Q: An arginine sits between a second arginine and a tryptophan in a helical patch of this target, a DUF7662 domain-containing protein from Chloroflexota. What does an antibody Fv need to fit there?

The target is: MMAGKYTPLENYLRDLPTTQREITLSFQQIEKILNSNLPSSAYEDRRWWDHEKEGNHVNGRSWTNAGWKIDEVNFKKEQVKLVRVG

The starting design is: VH: QVQLQQWGAGLLKPSETLSLTCAVYGGSFSGYYWSWIRQPPGKGLEWIGEIFDNGSTIYNPSLKSRVTMSVDTSKNQFSLKVSSVTAADTAVYFCARVDFDDLNMDVWGKGTTVTVSS VL: QSVLTQPPSASGTPGQRVSISCSGSSSLLEGRAVWWYQQLPGTAPKLLIFIRRGEPSGVPDRFSGSKSGTSASLAISGLRSEDEADYYCAALESETGVRVFGTGTKVTVL

In silico complex, binder last:
């Protein structure tokens, strides 16, 4: 499922300074970047954030194409930490 | 309309391996989780596990040591194996589609009755 | 192992309101979604409704749900004979992603 829905997140991450090696975003901050709601699985299921390798990974493609990967997901705080890959 | 058709051997002896297959018709196979659920006679639903179309799995911890799930994306099928069956594995087995975004089990197979003889 | 506990049965006469409780650990229910499935006799389960953060999502207007803390509830208003079925709550365990079904409630229409 290729989606323009996550392009704003990809652009946001791509535009971060190259000296910034990590970022923590709340789910609500991500929704503001997207101008759209995250799906229920983003709030409920670690697998939604961990789909780096294959399948329909339109969400994961947004951060992996920007050179970032998921480091930690905190469902209680509703936050995700991303780290730059290389 | 998406439909799931399921099949497999319905009568087993103790220690045999249960093998079931579920085929997906009328819809996409990719981008969903695929699940197996069982229901012993007169009892409640027990989730067995889920598999994504790339082969990644999560299993019910109580069954994990005996359960293997797999996908065959060329045939739009996913399968369940349960090794070393006993009478406790007698149940109706359902396959189901799980929506990636909402985690709803929104399409179910009709069920396959599996009996493990005593 | 995490368990979602439901009463084994509930009953009512046509037109009444019947409620089914579902309780579990904080890792299953606190701040988490809950699903409700209906299983008519001899059939596969069917999703009725799901609730996340107290906001129900679903179709049937006679079925409603609520959630608070470690407890959830399904209510059936205007009970009809076709509502006679087994009802299961379900949730995902927060750390493992393991799906748990409730113990089930048989609803009888008297």
């Amino acid at each position: 499922m290729m989606a323009g829905k996550y392009t704003p997140l990809e652009n946001y991450l791509r535009d971060l300074p190259t000296t910034q090696r990590e970022i923590t975003l709340s789910f609500q901050q991500i929704e503001k970047i997207l101008n759209s709601n995250l799906p229920s699985s983003a709030y409920e299921d670690r697998r939604w954030w961990d789909h780096e390798k294959e399948g329909n990974h339109v969400n994961g493609r947004s951060w992996t194409n920007a050179g970032w990967k998921i480091d930690e997901v905190n469902f209680k705080k509703e936050q995700v930490k991303l780290v730059r890959v290389g | 309309q998406v439909q799931l058709q399921q099949w497999g051997a319905g009568l087993l002896k103790p220690s045999e391996t249960l093998s079931l297959t579920c085929a997906v018709y009328g819809g996409s196979f990719s981008g969903y989780y695929w699940s197996w659920i069982r229901q012993p006679p007169g009892k409640g639903l027990e989730w067995i596990g889920e598999i994504f179309d790339n082969g990644s799995t999560i299993y019910n911890p109580s069954l994990k040591s005996r359960v293997t799930m797999s996908v065959d994306t060329s045939k739009n099928q996913f399968s369940l194996k349960v090794s070393s069956v006993t009478a406790a594995d007698t149940a109706v087995y359902f396959c189901a589609r799980v929506d990636f975004d909402d985690l709803n089990m929104d399409v179910w197979g009709k069920g396959t009755t599996v009996t493990v003889s005593s | 192992q995490s368990v979602l506990t439901q009463p084994p049965s509930a009953s009512g006469t046509p037109g009444q309101r019947v409620s089914i409780s579902c309780s579990g650990s904080s890792s299953l229910l606190e701040g988490r979604a809950v699903w409700w499935y209906q299983q008519l006799p001899g059939t596969a389960p069917k999703l009725l409704i799901f609730i996340r953060r107290g906001e129900p999502s679903g179709v049937p207007d006679r079925f409603s749900g609520s959630k608070s803390g470690t407890s959830a509830s399904l209510a059936i208003s205007g009970l009809r004979s076709e509502d006679e079925a087994d009802y299961y709550c379900a949730a995902l365990e927060s750390e493992t992603g393991v799906r748990v079904f409730g113990t089930g409630t048989k609803v009888t229409v008297l």

A: All the structures and outcomes here are computed predictions, not measurements. Residues are numbered sequentially along each chain, not by an antibody scheme.

Q: What happens in round one, with heavy Phe52Ile and heavy Thr57Ile?

A: Both lie in CDR-H2, but the starting design has no reliable pose, so their contacts are unknown. The modelled interaction gets weaker. The variant cannot be placed either, which leaves the result unexplained.

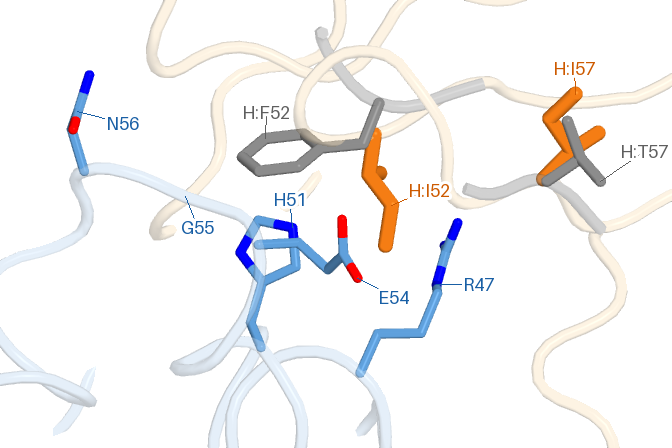
Heavy Phe52Ile and Thr57Ile with target Arg47, His51, Glu54, Gly55 and Asn56, with old side chains gray, new ones orange and target residues blue. The close-ups each come from a single predicted structure, whose polar contacts are dashed; a bond that most other predictions lack is treated as absent in the text.

Q: And heavy Asp101Phe?

A: This CDR-H3 aspartate has no assignable partners in the starting design. Trading its charge for an aromatic ring is computed to be unfavorable, again with no trustworthy pose to show why.

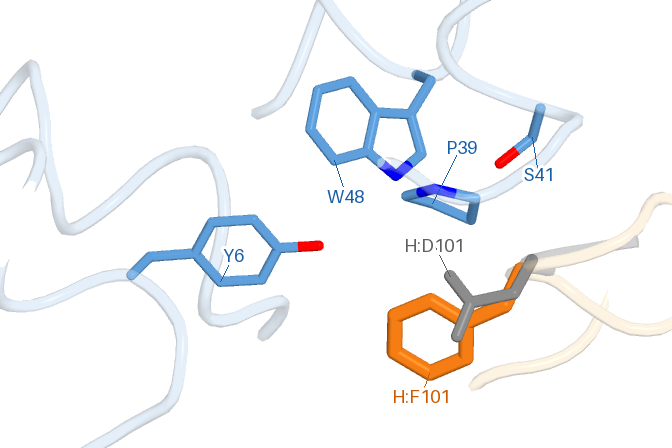
Heavy Asp101Phe with target Tyr6, Pro39, Ser41 and Trp48.

Q: What about heavy Tyr33Lys, heavy Asp102Met and light Phe50Pro together?

A: They sit in CDR-H1, CDR-H3 and the light framework respectively, with unknown contacts. The modelled interaction weakens. The pose stays uncertain, and no single substitution can be blamed.

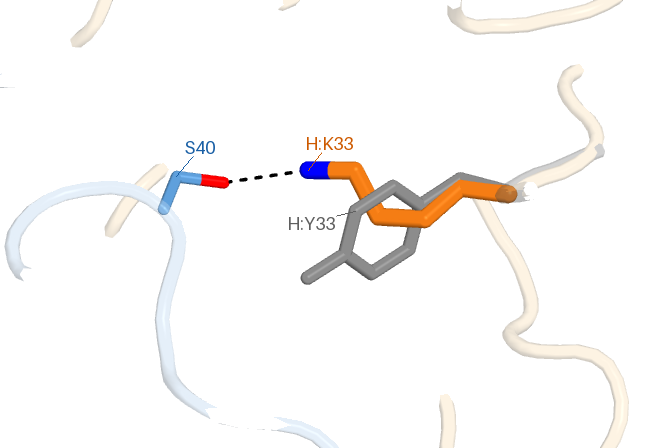
Heavy Tyr33Lys with target Ser40, the old binder laid onto the new pose.

Q: How does light Arg52Gly fare?

A: It removes a CDR-L2 side chain whose partners are also undefined. The change is computed to be unfavorable, with no dependable structure to interpret. The starting sequence remains the working design.

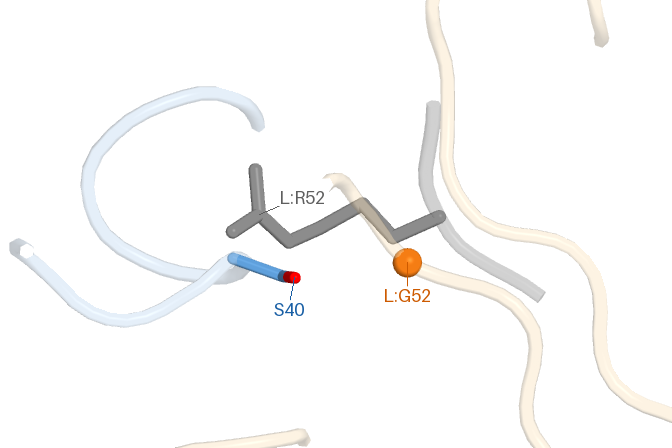
Light Arg52Gly with target Ser40, the old binder laid onto the new pose.

Q: Round five is heavy Phe100Tyr. What does one added hydroxyl do?

A: The CDR-H3 phenylalanine has no established contacts. With tyrosine the modelled interaction gets stronger, and this becomes the working design. A credible pose appears: heavy Tyr100 rests against target Trp48 and His57, hydrogen-bonds to target Asn59, and uses its backbone to bond to target Ser41. Tyrosine plausibly suits this spot by offering a ring to the aromatic residues and a hydroxyl to their polar surroundings.

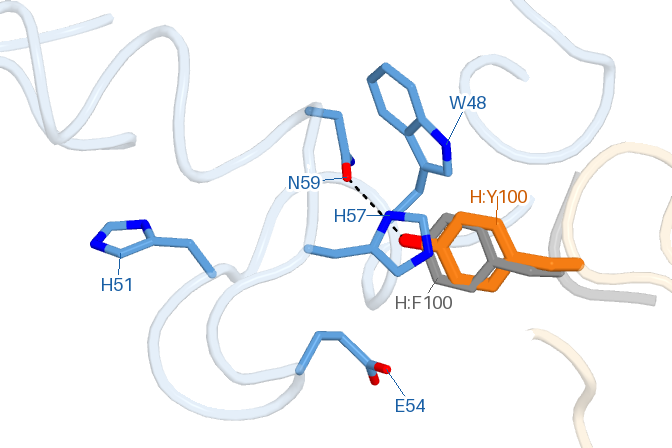
Heavy Phe100Tyr with target Trp48, His51, Glu54, His57 and Asn59.

Q: What about light Gly97Ser?

A: This CDR-L3 glycine makes no consistent contact with the target. Serine is computed to be favorable and is carried forward. It hydrogen-bonds to target Asp45 and the backbone of target Arg46, and lies against target Arg47. Heavy Leu103 now meets target Asp45, while light Arg99 comes near the like charge of target Arg47. The small polar side chain probably helps anchor the loop.

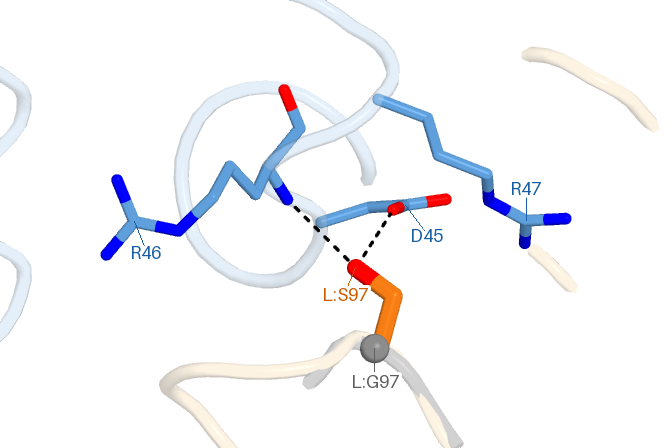
Light Gly97Ser with target Asp45, Arg46 and Arg47.

Q: And heavy Asp102Thr with light Arg32His?

A: Heavy Asp102 only grazes target Ser40 and Ser41. Light Arg32, in CDR-L1, lies along target Glu44, forming a salt bridge and a hydrogen bond to its backbone. The pair strengthens the modelled interaction, and both are kept.

Heavy Thr102 brushes target Ser40, and light His32 hydrogen-bonds to target Glu44. CDR-L3 also changes its grip: light Leu92 meets target Glu44, and light Ser94 bonds to the backbones of target Glu44 and Arg46, while light Glu95 and Ser97 lose their bonds to that arginine. This rearrangement may outweigh the lost salt bridge, but neither substitution can be credited alone.

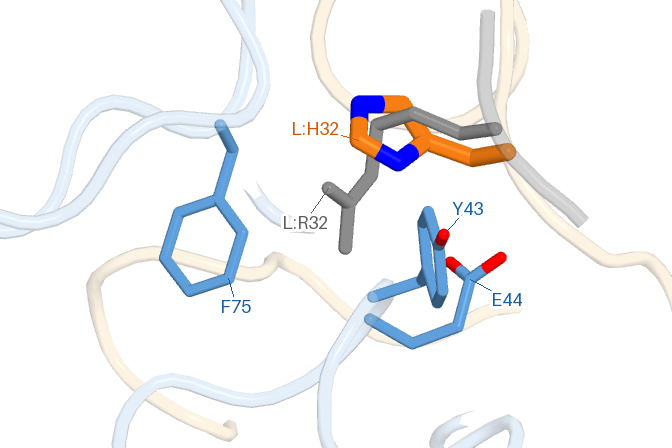
Light Arg32His with target Tyr43, Glu44 and Phe75.

Q: What does light Arg53Thr do?

A: This CDR-L2 arginine just reaches target Tyr43. The modelled interaction is essentially unchanged, so arginine stays. Threonine makes no lasting contact, suggesting that the original touch contributes little.

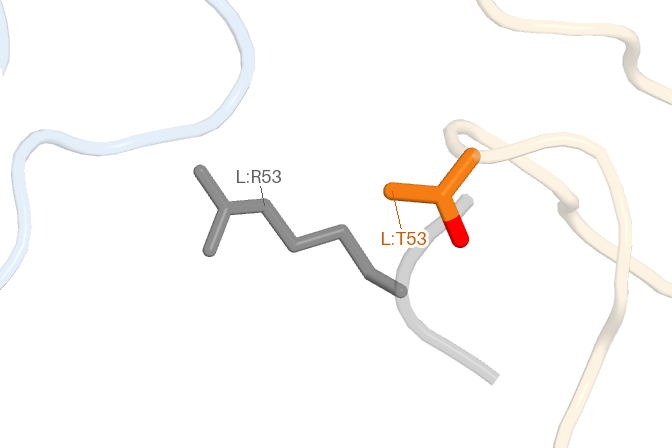
Light Arg53Thr, the old binder laid onto the new pose, with no target residue near enough to draw.

Q: Round nine combines heavy Phe52Asn, heavy Ile58Thr and light Glu95Tyr. What follows?

A: In CDR-H2, heavy Phe52 lies against target His51, Glu54 and His57, and heavy Ile58 skims target Arg47. Light Glu95 rests on target Phe75. The combination is computed to be favorable, and all three enter the working design.

Light Tyr95 sits against target Phe75 and hydrogen-bonds to its backbone. Heavy Asn52 only brushes target Lys53 and Glu54, and heavy Thr58 still skims target Arg47. New hydrogen bonds join heavy Ser56 to the backbone of target Lys53 and light Ser97 to target Arg47, while light Leu92 leaves target Glu44. A ring probably suits target Phe75 better than a carboxylate does, though the three effects cannot be separated.

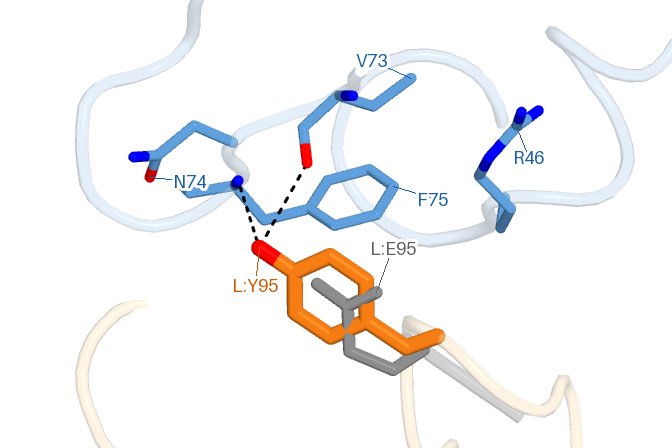
Light Glu95Tyr with target Arg46, Val73, Asn74 and Phe75.

Q: How about heavy Leu103Lys?

A: This CDR-H3 leucine nestles against target Ser41 and Asp45. The modelled interaction gets much weaker, so leucine stays. Lysine forms a salt bridge with target Asp45 but brings positive charge close to target Arg47. Repulsion and the cost of burying a charge may outweigh both that bridge and the hydrogen bonds gained elsewhere.

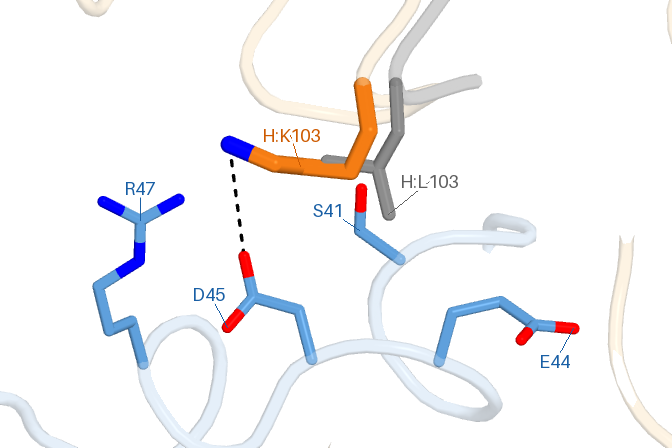
Heavy Leu103Lys with target Ser41, Glu44, Asp45 and Arg47.

Q: And light Ser94Asn?

A: The serine bonds to the backbones of target Glu44 and Arg46 and touches target Phe75. Asparagine is computed to be unfavorable and is not kept. It has no stable target contact, and light Tyr95 takes over the backbone bond to target Arg46 while losing its bond to target Phe75. The larger side chain apparently does not fit, shifting the loop.

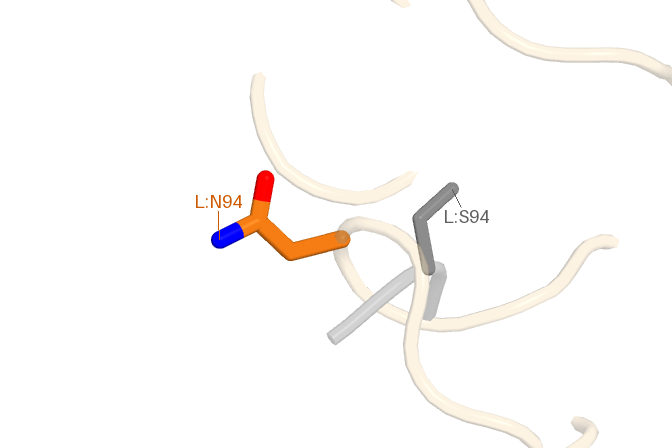
Light Ser94Asn, the old binder laid onto the new pose, with no target residue near enough to draw.

Q: What comes of heavy Thr102Tyr, light Leu92Glu and light Ser97Gln?

A: Heavy Thr102 grazes target Ser40, light Leu92 lies against target Asp45, and light Ser97 hydrogen-bonds to target Asp45 and Arg47. The set is computed to be strongly unfavorable and is dropped. No reliable pose remains. Glutamate beside an aspartate could repel, and the larger residues could crowd the interface, but both ideas are conjecture.

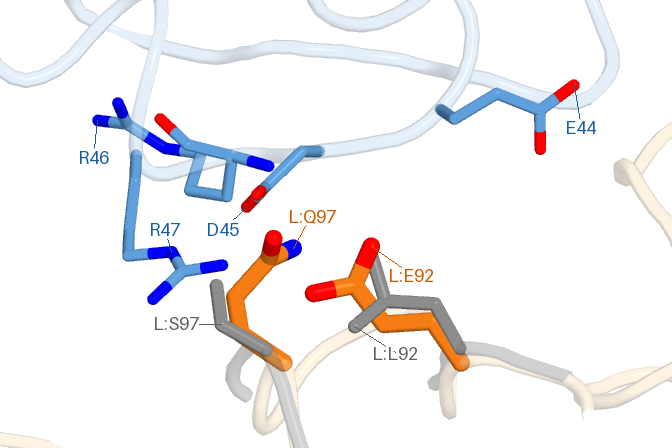
Light Ser97Gln and Leu92Glu with target Glu44, Asp45, Arg46 and Arg47, the variant laid onto the earlier design's pose.

Q: What about heavy Asp101Glu?

A: The aspartate now rests on target Pro39, and its backbone hydrogen-bonds to target Ser40 and Ser41. The modelled interaction holds about level, and the working design stands. Glutamate keeps those contacts, probably because the bonds come from the main chain, although heavy Ser56 loses its bond to target Lys53.

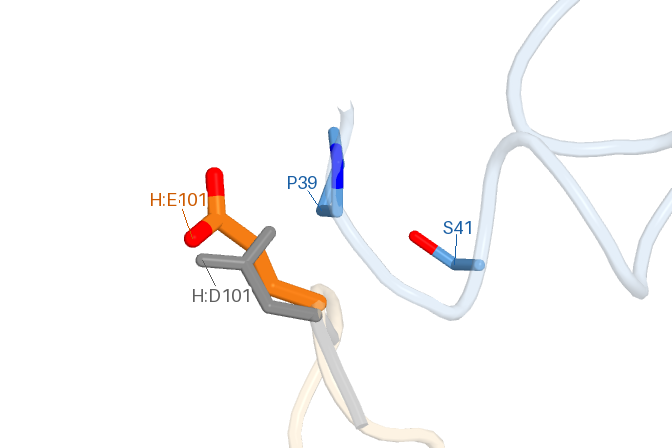
Heavy Asp101Glu with target Pro39 and Ser41.

Q: And heavy Glu50Tyr with heavy Leu103His?

A: Heavy Glu50, in CDR-H2, forms a salt bridge with target Arg47, while heavy Leu103 touches target Ser41 and Asp45. Together the substitutions make the modelled interaction far weaker, and neither is kept. Heavy Tyr50 lies against target Arg47 without balancing its charge, and light Ser97 loses hold of that arginine. Heavy His103 retains leucine's contacts and adds a hydrogen bond to target Asp45. The lost salt bridge is a plausible cause, but histidine may contribute.

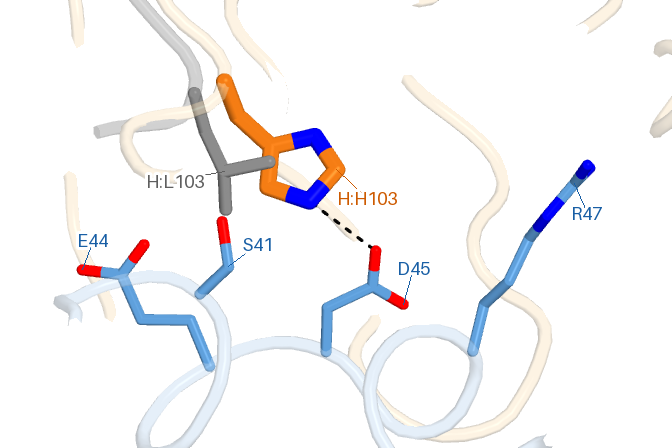
Heavy Leu103His with target Ser41, Glu44, Asp45 and Arg47.

Q: How do heavy Leu103Val, light Arg52Leu and light Ser97Lys fare?

A: Heavy Leu103 meets target Ser41 and Asp45, light Arg52 touches and hydrogen-bonds to target Ser40, and light Ser97 links target Asp45 and Arg47. This round is computed to be highly unfavorable, so the working design is retained. The variant has no dependable pose. Lysine near target Arg47, lost hydrogen bonds or valine's shorter reach could each matter.

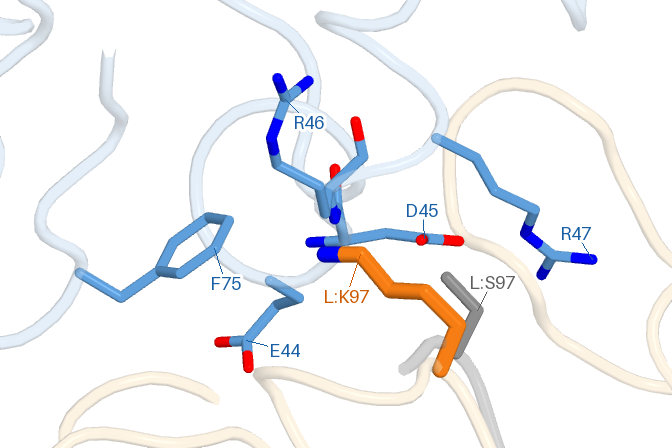
Light Ser97Lys with target Glu44, Asp45, Arg46, Arg47 and Phe75, the variant laid onto the earlier design's pose.

Q: What does heavy Asp101Thr do?

A: The aspartate touches target Pro39 and bonds through its backbone to target Ser40 and Ser41. There is no appreciable change in the modelled interaction, so aspartate stays. Threonine preserves those contacts, with heavy Ser56 again losing its bond. Charge seems dispensable here, although the phenylalanine result in the starting design suggests that not every side chain is tolerated.

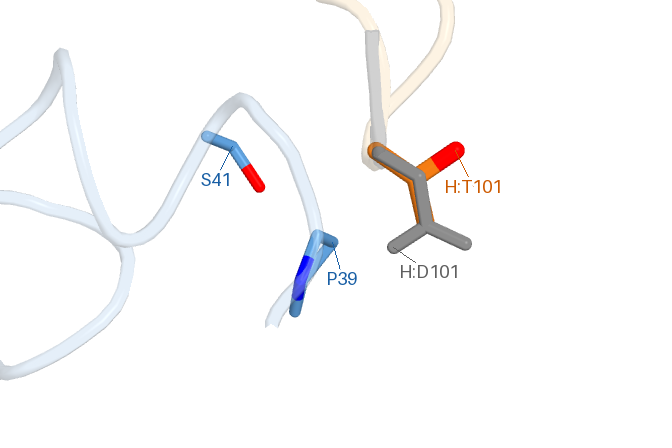
Heavy Asp101Thr with target Pro39 and Ser41.

Q: Which design ranks highest overall?

A: The working design from round nine, carrying heavy Phe52Asn, Ile58Thr, Phe100Tyr and Asp102Thr with light Arg32His, Glu95Tyr and Gly97Ser. Its modelled interaction is far stronger than the starting design's, and its interface is predicted with confidence.

Its sequence is: VH: QVQLQQWGAGLLKPSETLSLTCAVYGGSFSGYYWSWIRQPPGKGLEWIGEINDNGSTTYNPSLKSRVTMSVDTSKNQFSLKVSSVTAADTAVYFCARVDYDTLNMDVWGKGTTVTVSS VL: QSVLTQPPSASGTPGQRVSISCSGSSSLLEGHAVWWYQQLPGTAPKLLIFIRRGEPSGVPDRFSGSKSGTSASLAISGLRSEDEADYYCAALESYTSVRVFGTGTKVTVL

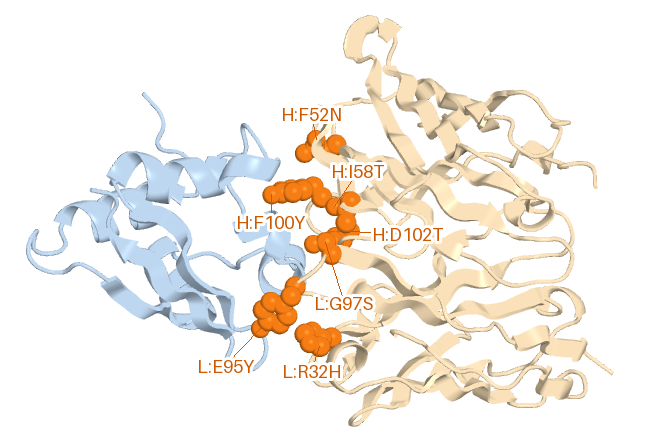
The whole final complex, target pale blue and binder pale orange, with side chains that differ from the start as orange spheres.

Q: So what does this target want from a binder?

A: Around target Arg47, the predictions favor an acid at heavy 50 and a small hydrogen-bonding residue at light 97, with heavy Tyr33 lying alongside and bonding to target Glu54. They favor tyrosine at heavy 100 against target Trp48 and His57, and leucine at heavy 103 against target Ser41 and Asp45. Serine at light 94 holds the target backbone, and tyrosine at light 95 covers target Phe75. The backbone of heavy 101 and the side chain of light Arg52 both engage target Ser40.

The evidence is cleanest for heavy 100 and 103 and light 52, 94 and 97, where single substitutions isolate the effect. The predictions argue against lysine at heavy 103, asparagine at light 94, phenylalanine at heavy 101 and stripping light Arg52 of its side chain. Less directly, they favor keeping light 97 small and preserving the salt bridge to target Arg47.